# Side-chain replacements in a nanobody designed against octaprenyl diphosphate synthase

The target is bacterial octaprenyl diphosphate synthase, an enzyme that builds the isoprenoid tail of respiratory quinones. The site is a largely helical surface where charged side chains surround a small nonpolar patch. All structures and binding effects here are model predictions, and experiments might show otherwise.

Target sequence: MVEIGHMRIMEIMSEATNTIAEGEVMQLNNCGNPDTTKEQYLEVIYRKTAKLFESAATIGAVLAGQSNKIEASLNIFGQEMGMAYQLIDDALDYSSSYEMMGKEVGDDLSEGKPTLPLIYALERANPEMQMIIRDAITKKDASHSNKIIDCIEQTGSLALTESKAREASKKAIIALNQLPNNQYKEALISLAEFTVNRSF

Starting nanobody sequence: QVQLQESGGGLVQAGGSLRLSCVASGRIDPLFAVVWFRQAPGKERKFVAAIDEINTRYAESVKGRFTISRDNAKNTVHLQMNSLKPEDTAVYYCHSEGEDSSEQYWGKGTQVTVSS

Predicted complex (target, then binder):
Amino acid sequence: MVEIGHMRIMEIMSEATNTIAEGEVMQLNNCGNPDTTKEQYLEVIYRKTAKLFESAATIGAVLAGQSNKIEASLNIFGQEMGMAYQLIDDALDYSSSYEMMGKEVGDDLSEGKPTLPLIYALERANPEMQMIIRDAITKKDASHSNKIIDCIEQTGSLALTESKAREASKKAIIALNQLPNNQYKEALISLAEFTVNRSF
Amino acid sequence: QVQLQESGGGLVQAGGSLRLSCVASGRIDPLFAVVWFRQAPGKERKFVAAIDEINTRYAESVKGRFTISRDNAKNTVHLQMNSLKPEDTAVYYCHSEGEDSSEQYWGKGTQVTVSS
Repeated sequence: MVEIGHMRIMEIMSEATNTIAEGEVMQLNNCGNPDTTKEQYLEVIYRKTAKLFESAATIGAVLAGQSNKIEASLNIFGQEMGMAYQLIDDALDYSSSYEMMGKEVGDDLSEGKPTLPLIYALERANPEMQMIIRDAITKKDASHSNKIIDCIEQTGSLALTESKAREASKKAIIALNQLPNNQYKEALISLAEFTVNRSF
Repeated sequence: QVQLQESGGGLVQAGGSLRLSCVASGRIDPLFAVVWFRQAPGKERKFVAAIDEINTRYAESVKGRFTISRDNAKNTVHLQMNSLKPEDTAVYYCHSEGEDSSEQYWGKGTQVTVSS
């Protein structure tokens, strides 16, 4: 007979594997689509990236024999940590070295990935820049990358993306509120803060 | 539903200072960013500064001269503008997003005019 803890872990891993696979398919479907919404983008990064963090934190609680209440807290912590991580990663694609900005943008752009900096820029740019960005996504063409990077900066789209990451980091920290105050809780809080601050 | 109202604009000589305020009619969770934009006559709306709970960002053109701050008790965000230049002449807008990310809130703007 399978141990209850072993069965629970297998269930978590099975769900995570399916969700991540679904997220990868959804990301491929969004590639080349300039009409991708923020909600669709956030769903992709949840399934593709945050689900793994969520599952790892939940498994940790199960292995430690934690109550259902603590397990739920760590589940939310992991989810929000993964969201913050991917949001910062996507922002960094457009905020690499100042000197290299125009020449090394955007593995995401050249792959036609409509990530949050581009989505924010599309919402805030003038019609000419909107057409340039839409065309770049559709054709997977980074030839106008200098103009697109300038637009992302001038529209505040990097700042908005980074603020969304910090929002997720703070939600992760809030999820820890009911954990005992000890060095392990402090370490988790530090990890959440480091995830969004280290990327600078 | 959140409504944003800017105030504090006006006419000022170059080198002077102004303090803009953005007051929200609904509660703005401190976790959500508030962003100042400006639009000069005939120009695109451009990013000026942003604040979330603890972090601030500034456009390069205003760094060192402008300071964004938040007073959560009054549900207000301020933009202190020092060492003003004629190039700072614009309508200033505050902006925030709703909790579900699909809603965007914009104020009606406040005019800042910097005379040489």

Numbering is sequential along each chain and follows no antibody scheme. Initially, the binder's CDR1 and framework cover the target's Thr155, Gly156, Ala159 and Leu160. CDR2 faces Glu162, Ser163 and Arg166, while CDR3 reaches Lys38, Tyr120, Glu123, Arg124 and Lys164. Every replacement is in the binder, and each design is made from and compared with the running best, at first the starting sequence.

## 1. Position 101

Modelling serine 101 to glutamine suggests poorer binding. This CDR3 residue keeps its backbone hydrogen bond to the target's Lys38 but trades a hydrogen bond to Lys164 for packing against Leu42. The new contact apparently does not repay the loss, and serine stays.

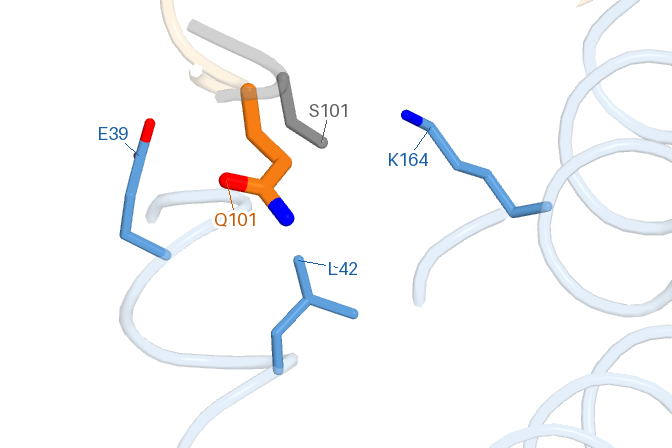
Serine 101 to glutamine beside target Glu39, Leu42 and Lys164, with the old side chain gray, the new one orange and target residues blue. In every panel, a dashed line is a polar contact in that particular model; the discussion ignores those that don't recur across predictions.

## 2. Position 100

If aspartate 100 to glutamate is introduced, the predicted verdict is essentially no change. The CDR3 aspartate has no stable partner. The longer glutamate approaches the target's similarly charged Glu39, while the binder's Ser101 gains a hydrogen bond to that residue. These effects may cancel, and the replacement is set aside.

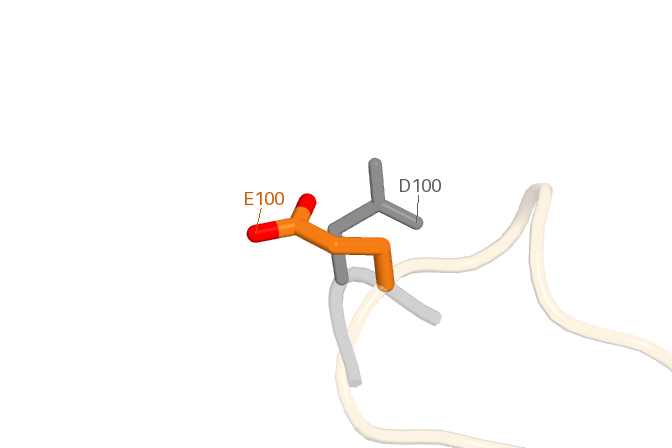
Aspartate 100 to glutamate, with no target residue near enough to draw.

## 3. Position 52

Put simply, aspartate 52 to glutamate is expected to make the binder hold much less tightly. In CDR2, aspartate hydrogen-bonds to the target's Ser163 and forms a salt bridge with Arg166. Glutamate touches both but makes neither bond, probably because its extra methylene misplaces the carboxylate. Aspartate stays.

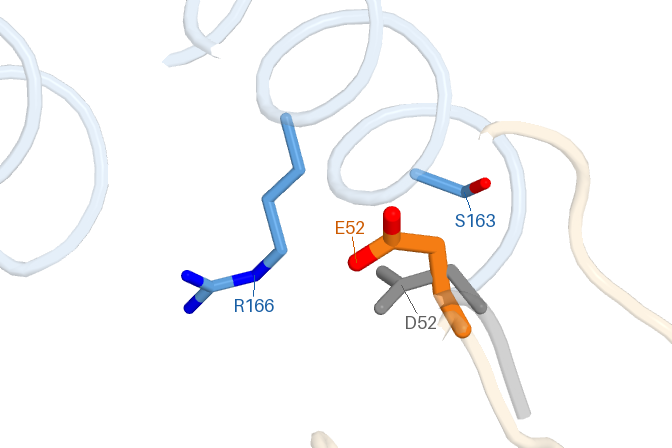
Aspartate 52 to glutamate beside target Ser163 and Arg166.

## 4. Positions 32, 100 and 102

Phenylalanine 32 to tyrosine, aspartate 100 to glutamine and serine 102 to tyrosine can together be regarded as neutral for predicted binding. In CDR3, Tyr102 gains packing against the target's Lys38, Glu39 and Leu42, while position 100 remains unengaged. In CDR1, Tyr32 only grazes Glu167, against which phenylalanine packs. A gain may offset a loss, and none is kept.

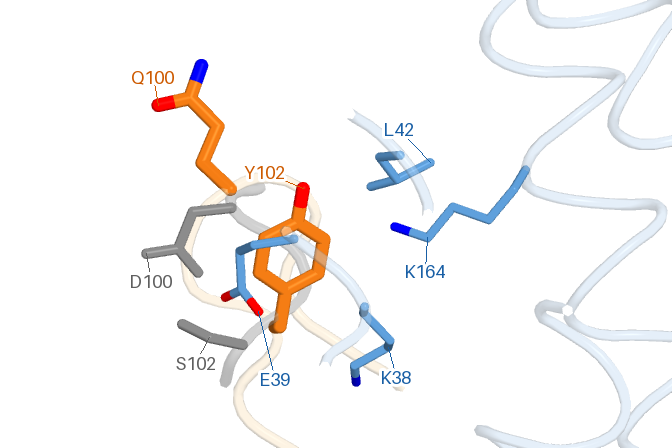
Serine 102 to tyrosine and aspartate 100 to glutamine, with target Lys38, Glu39, Leu42 and Lys164.

## 5. Positions 54 and 100

With isoleucine 54 to tyrosine and aspartate 100 to tyrosine, predicted engagement remains about steady. Neither original residue has a lasting contact. Tyr54 in CDR2 now lies against the target's Arg166 and Lys170, whose long side chains can accommodate a ring, but Tyr100 finds no partner. The added packing brings no evident net benefit, and both are dropped.

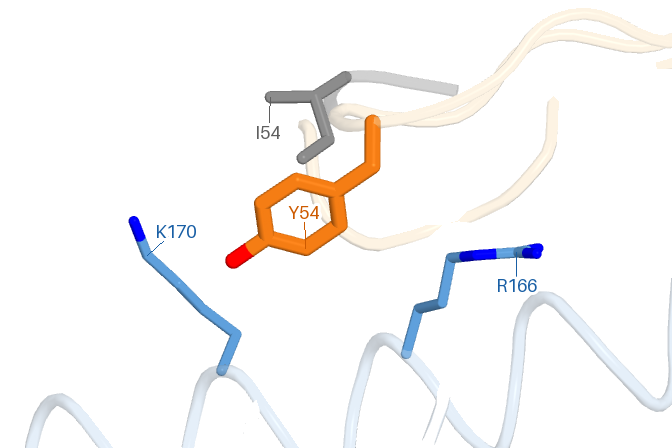
Isoleucine 54 to tyrosine beside target Arg166 and Lys170.

## 6. Positions 57, 100 and 102

Modelling arginine 57 to isoleucine, aspartate 100 to leucine and serine 102 to asparagine suggests far poorer binding. Ile57 in CDR2 preserves packing on the target's Ala159 but cannot reproduce arginine's salt bridge with Glu162. Leu100 merely brushes Glu39, and position 102 remains unengaged. The lost bridge is a plausible cause, though it is not isolated. All are discarded.

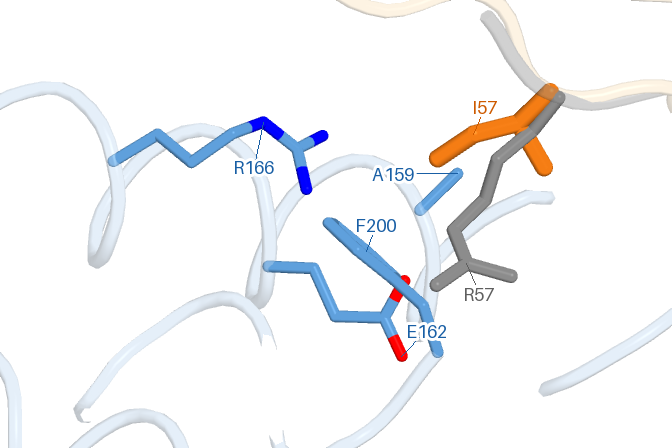
Arginine 57 to isoleucine, with target Ala159, Glu162, Arg166 and Phe200.

## 7. Position 104

If glutamine 104 to asparagine is introduced, the computed result is little change in binding. The shorter CDR3 amide hydrogen-bonds to the target's Arg124 instead of Glu123. Amides can both donate and accept hydrogen bonds, so this may be an even exchange. Glutamine stays.

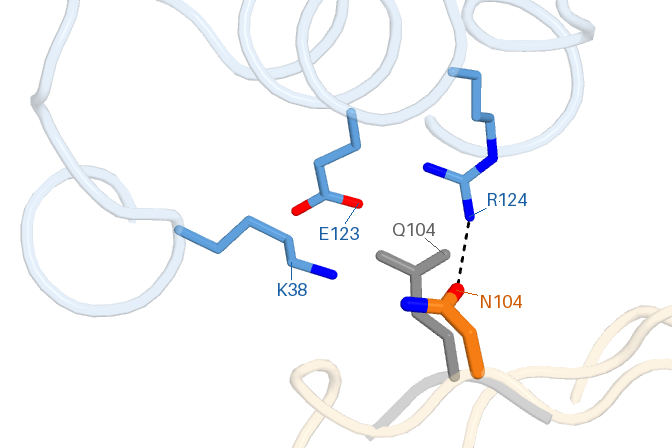
Glutamine 104 to asparagine, with target Lys38, Glu123 and Arg124.

## 8. Position 35

In short, valine 35 to methionine is predicted to tighten binding. Valine in CDR1 touches only the target's Leu160, whereas methionine also reaches Ala159. Its flexible, unbranched chain appears to fill the nonpolar patch better. The binder's Glu97 shifts too, gaining contact with Leu160 while losing its Lys38 salt bridge and Tyr120 packing. This design becomes the running best.

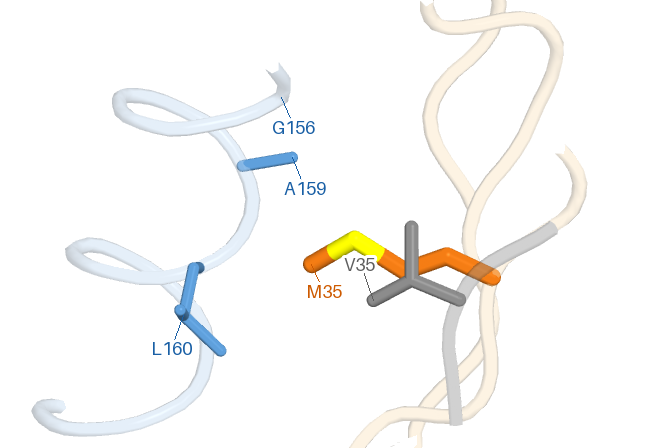
Valine 35 to methionine beside target Gly156, Ala159 and Leu160.

## 9. Position 55

Asparagine 55 to alanine can be viewed as a predicted upgrade to binding. This CDR2 position gives up its hydrogen bond to the target's Arg166 but still packs against it. Meanwhile, the binder's Ile54 gains contact with Arg166, and Asp52 recovers its bond to Ser163. A smaller side chain may let the loop settle more closely. Ala55 joins Met35 in the running best.

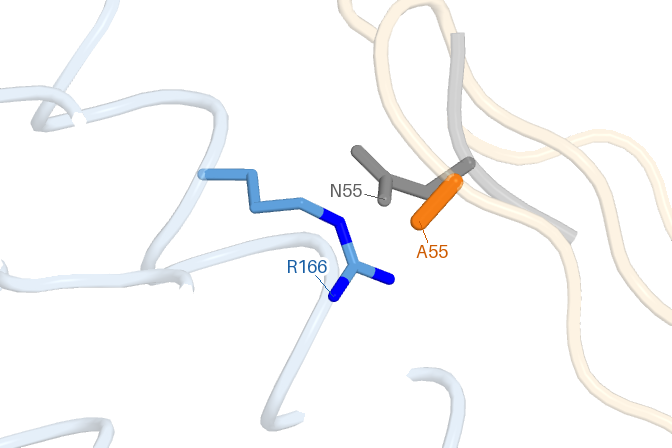
Asparagine 55 to alanine beside target Arg166.

## 10. Position 101

The serine 101 to threonine variant's engagement is expected to stay much the same. By now serine only skims the target's Lys38 and Lys164, and threonine makes no persistent contact. There is apparently little to lose here in this background. Serine is retained.

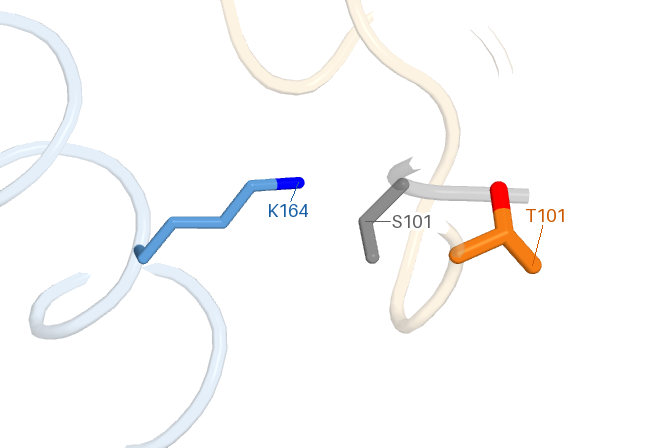
Serine 101 to threonine near target Lys164.

## 11. Position 35

Modelling methionine 35 to tryptophan points to much weaker binding. Both residues pack on the target's Ala159 and Leu160, so the contacts here do not explain the decline. The rigid indole may be too bulky, and it accompanies an approach of the binder's Glu99 to the like-charged Glu167. Methionine stays.

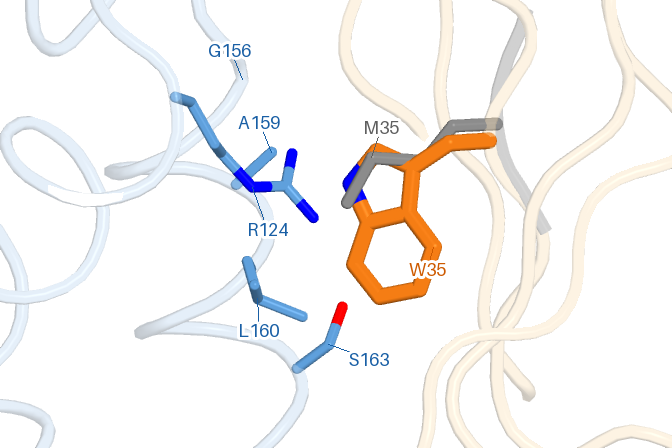
Methionine 35 to tryptophan, with target Arg124, Gly156, Ala159, Leu160 and Ser163.

## 12. Position 52

If aspartate 52 to isoleucine is introduced, the predicted verdict is severe impairment. Isoleucine packs against the target's Ala159, Glu162, Ser163 and Arg166 but forms neither of aspartate's polar bonds. The binder's neighbouring Glu53 also loses a salt bridge with Lys170. Broader packing seems a poor substitute for well-placed charge, and aspartate remains.

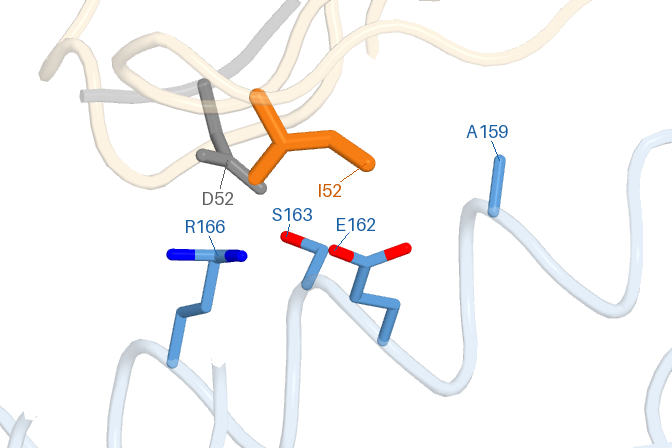
Aspartate 52 to isoleucine among target Ala159, Glu162, Ser163 and Arg166.

## 13. Positions 52 and 57

Put plainly, aspartate 52 to glutamine with arginine 57 to leucine is expected to loosen binding greatly. Gln52 hydrogen-bonds to the target's Ser163 but lacks the charge to pair with Arg166. Leu57 still touches Ala159 but forfeits arginine's salt bridges, here with both Glu153 and Glu162. Either loss could be responsible, and neither replacement is kept.

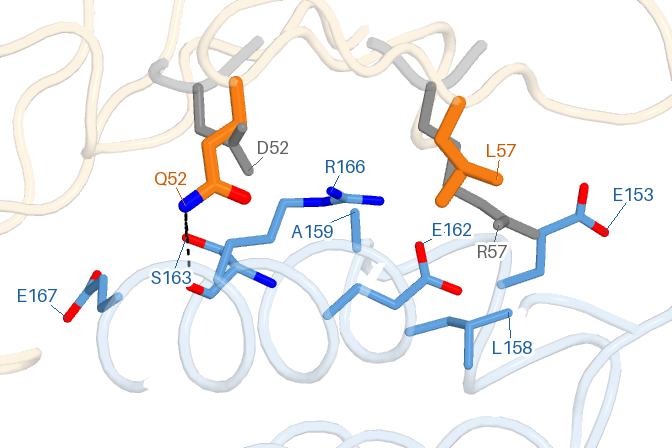
Aspartate 52 to glutamine and arginine 57 to leucine, with target residues including Glu153, Glu162, Ser163 and Arg166.

## 14. Positions 28 and 100

Isoleucine 28 to threonine and aspartate 100 to glutamate together amount to a predicted upgrade. Neither position contacts the target consistently before or after, so direct contacts offer no explanation. CDR1 appears to shift: its Phe32 gains packing on the target's Ser163, Arg166 and Lys170, while its Leu31 leaves Lys170. Glu100 alone was neutral in an earlier background, which hints at a role for Thr28 without establishing it. Both are carried forward.

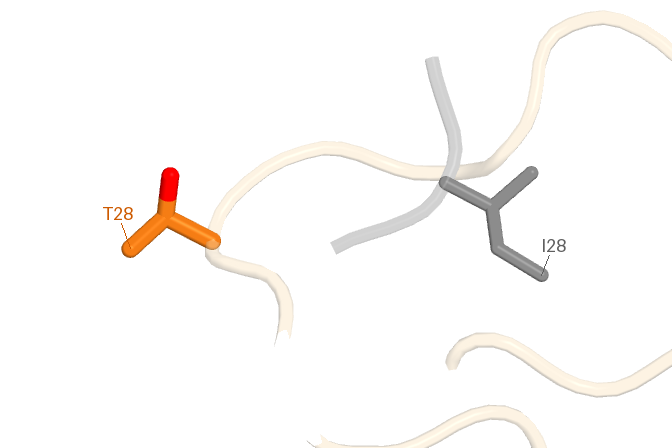
Isoleucine 28 to threonine, with the old binder laid onto the new pose and no target residue near enough to draw.

## 15. Positions 53, 99 and 102

With glutamate 53 to aspartate, glutamate 99 to asparagine and serine 102 to leucine, predicted engagement strengthens. Asp53 keeps the salt bridge to the target's Lys170, although it lies near the acidic Glu167. In CDR3, Asn99 removes a charge close to Glu167 and hydrogen-bonds to Lys164. Leu102 exchanges a hydrogen bond to Glu39 for packing on Lys38, Glu39 and Leu42, plus a backbone bond to Lys38. Less repulsion and fuller packing may both help, but their shares cannot be separated. All are kept.

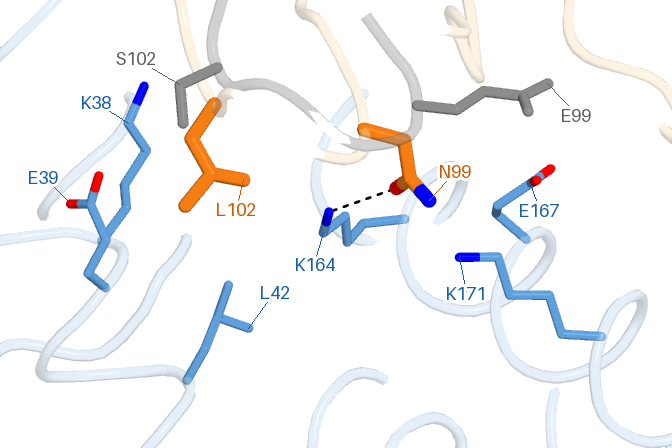
Serine 102 to leucine and glutamate 99 to asparagine, with target Lys38, Glu39, Leu42, Lys164, Glu167 and Lys171.

## What the predictions favor

Design 15 is the best overall, with a confidently modelled interface and far better predicted binding than the start. It carries Thr28, Met35, Asp53, Ala55, Asn99, Glu100 and Leu102.

Final sequence: QVQLQESGGGLVQAGGSLRLSCVASGRTDPLFAVMWFRQAPGKERKFVAAIDDIATRYAESVKGRFTISRDNAKNTVHLQMNSLKPEDTAVYYCHSEGNESLEQYWGKGTQVTVSS

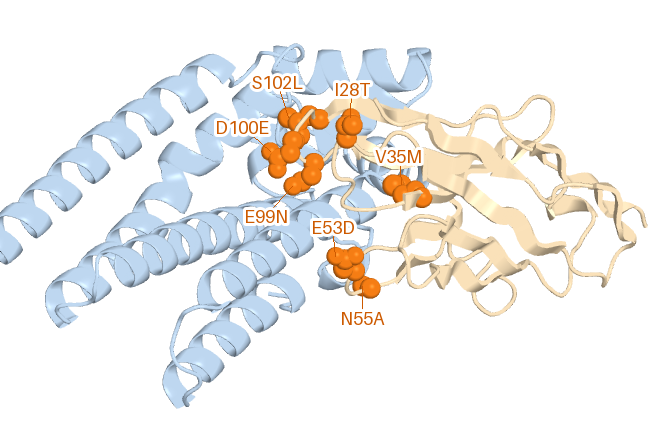
The final complex, with the target pale blue, the binder pale orange and side chains that differ from the start as orange spheres.

The predictions favor a nonpolar centre bordered by precisely placed charges. The binder's Met35, Phe32 and framework Phe37 and Phe47 cover the target's surface around Thr155 to Leu160, with flexible methionine preferred at 35. In CDR2, they favor the short carboxylate of Asp52 against Ser163 and Arg166, a small residue at 55, an acid at 53 for Lys170 and probably arginine at 57 for Glu162.

In CDR3, the unvaried His95 and Glu97 hold the target's Arg124, and Glu100 ultimately pairs with Lys171. A neutral amide at 99 and leucine at 102 suit the best model, though their support comes only from a combined design. The predictions discourage tryptophan at 35, lengthening or neutralizing Asp52, glutamine at 101 and combinations that remove Arg57.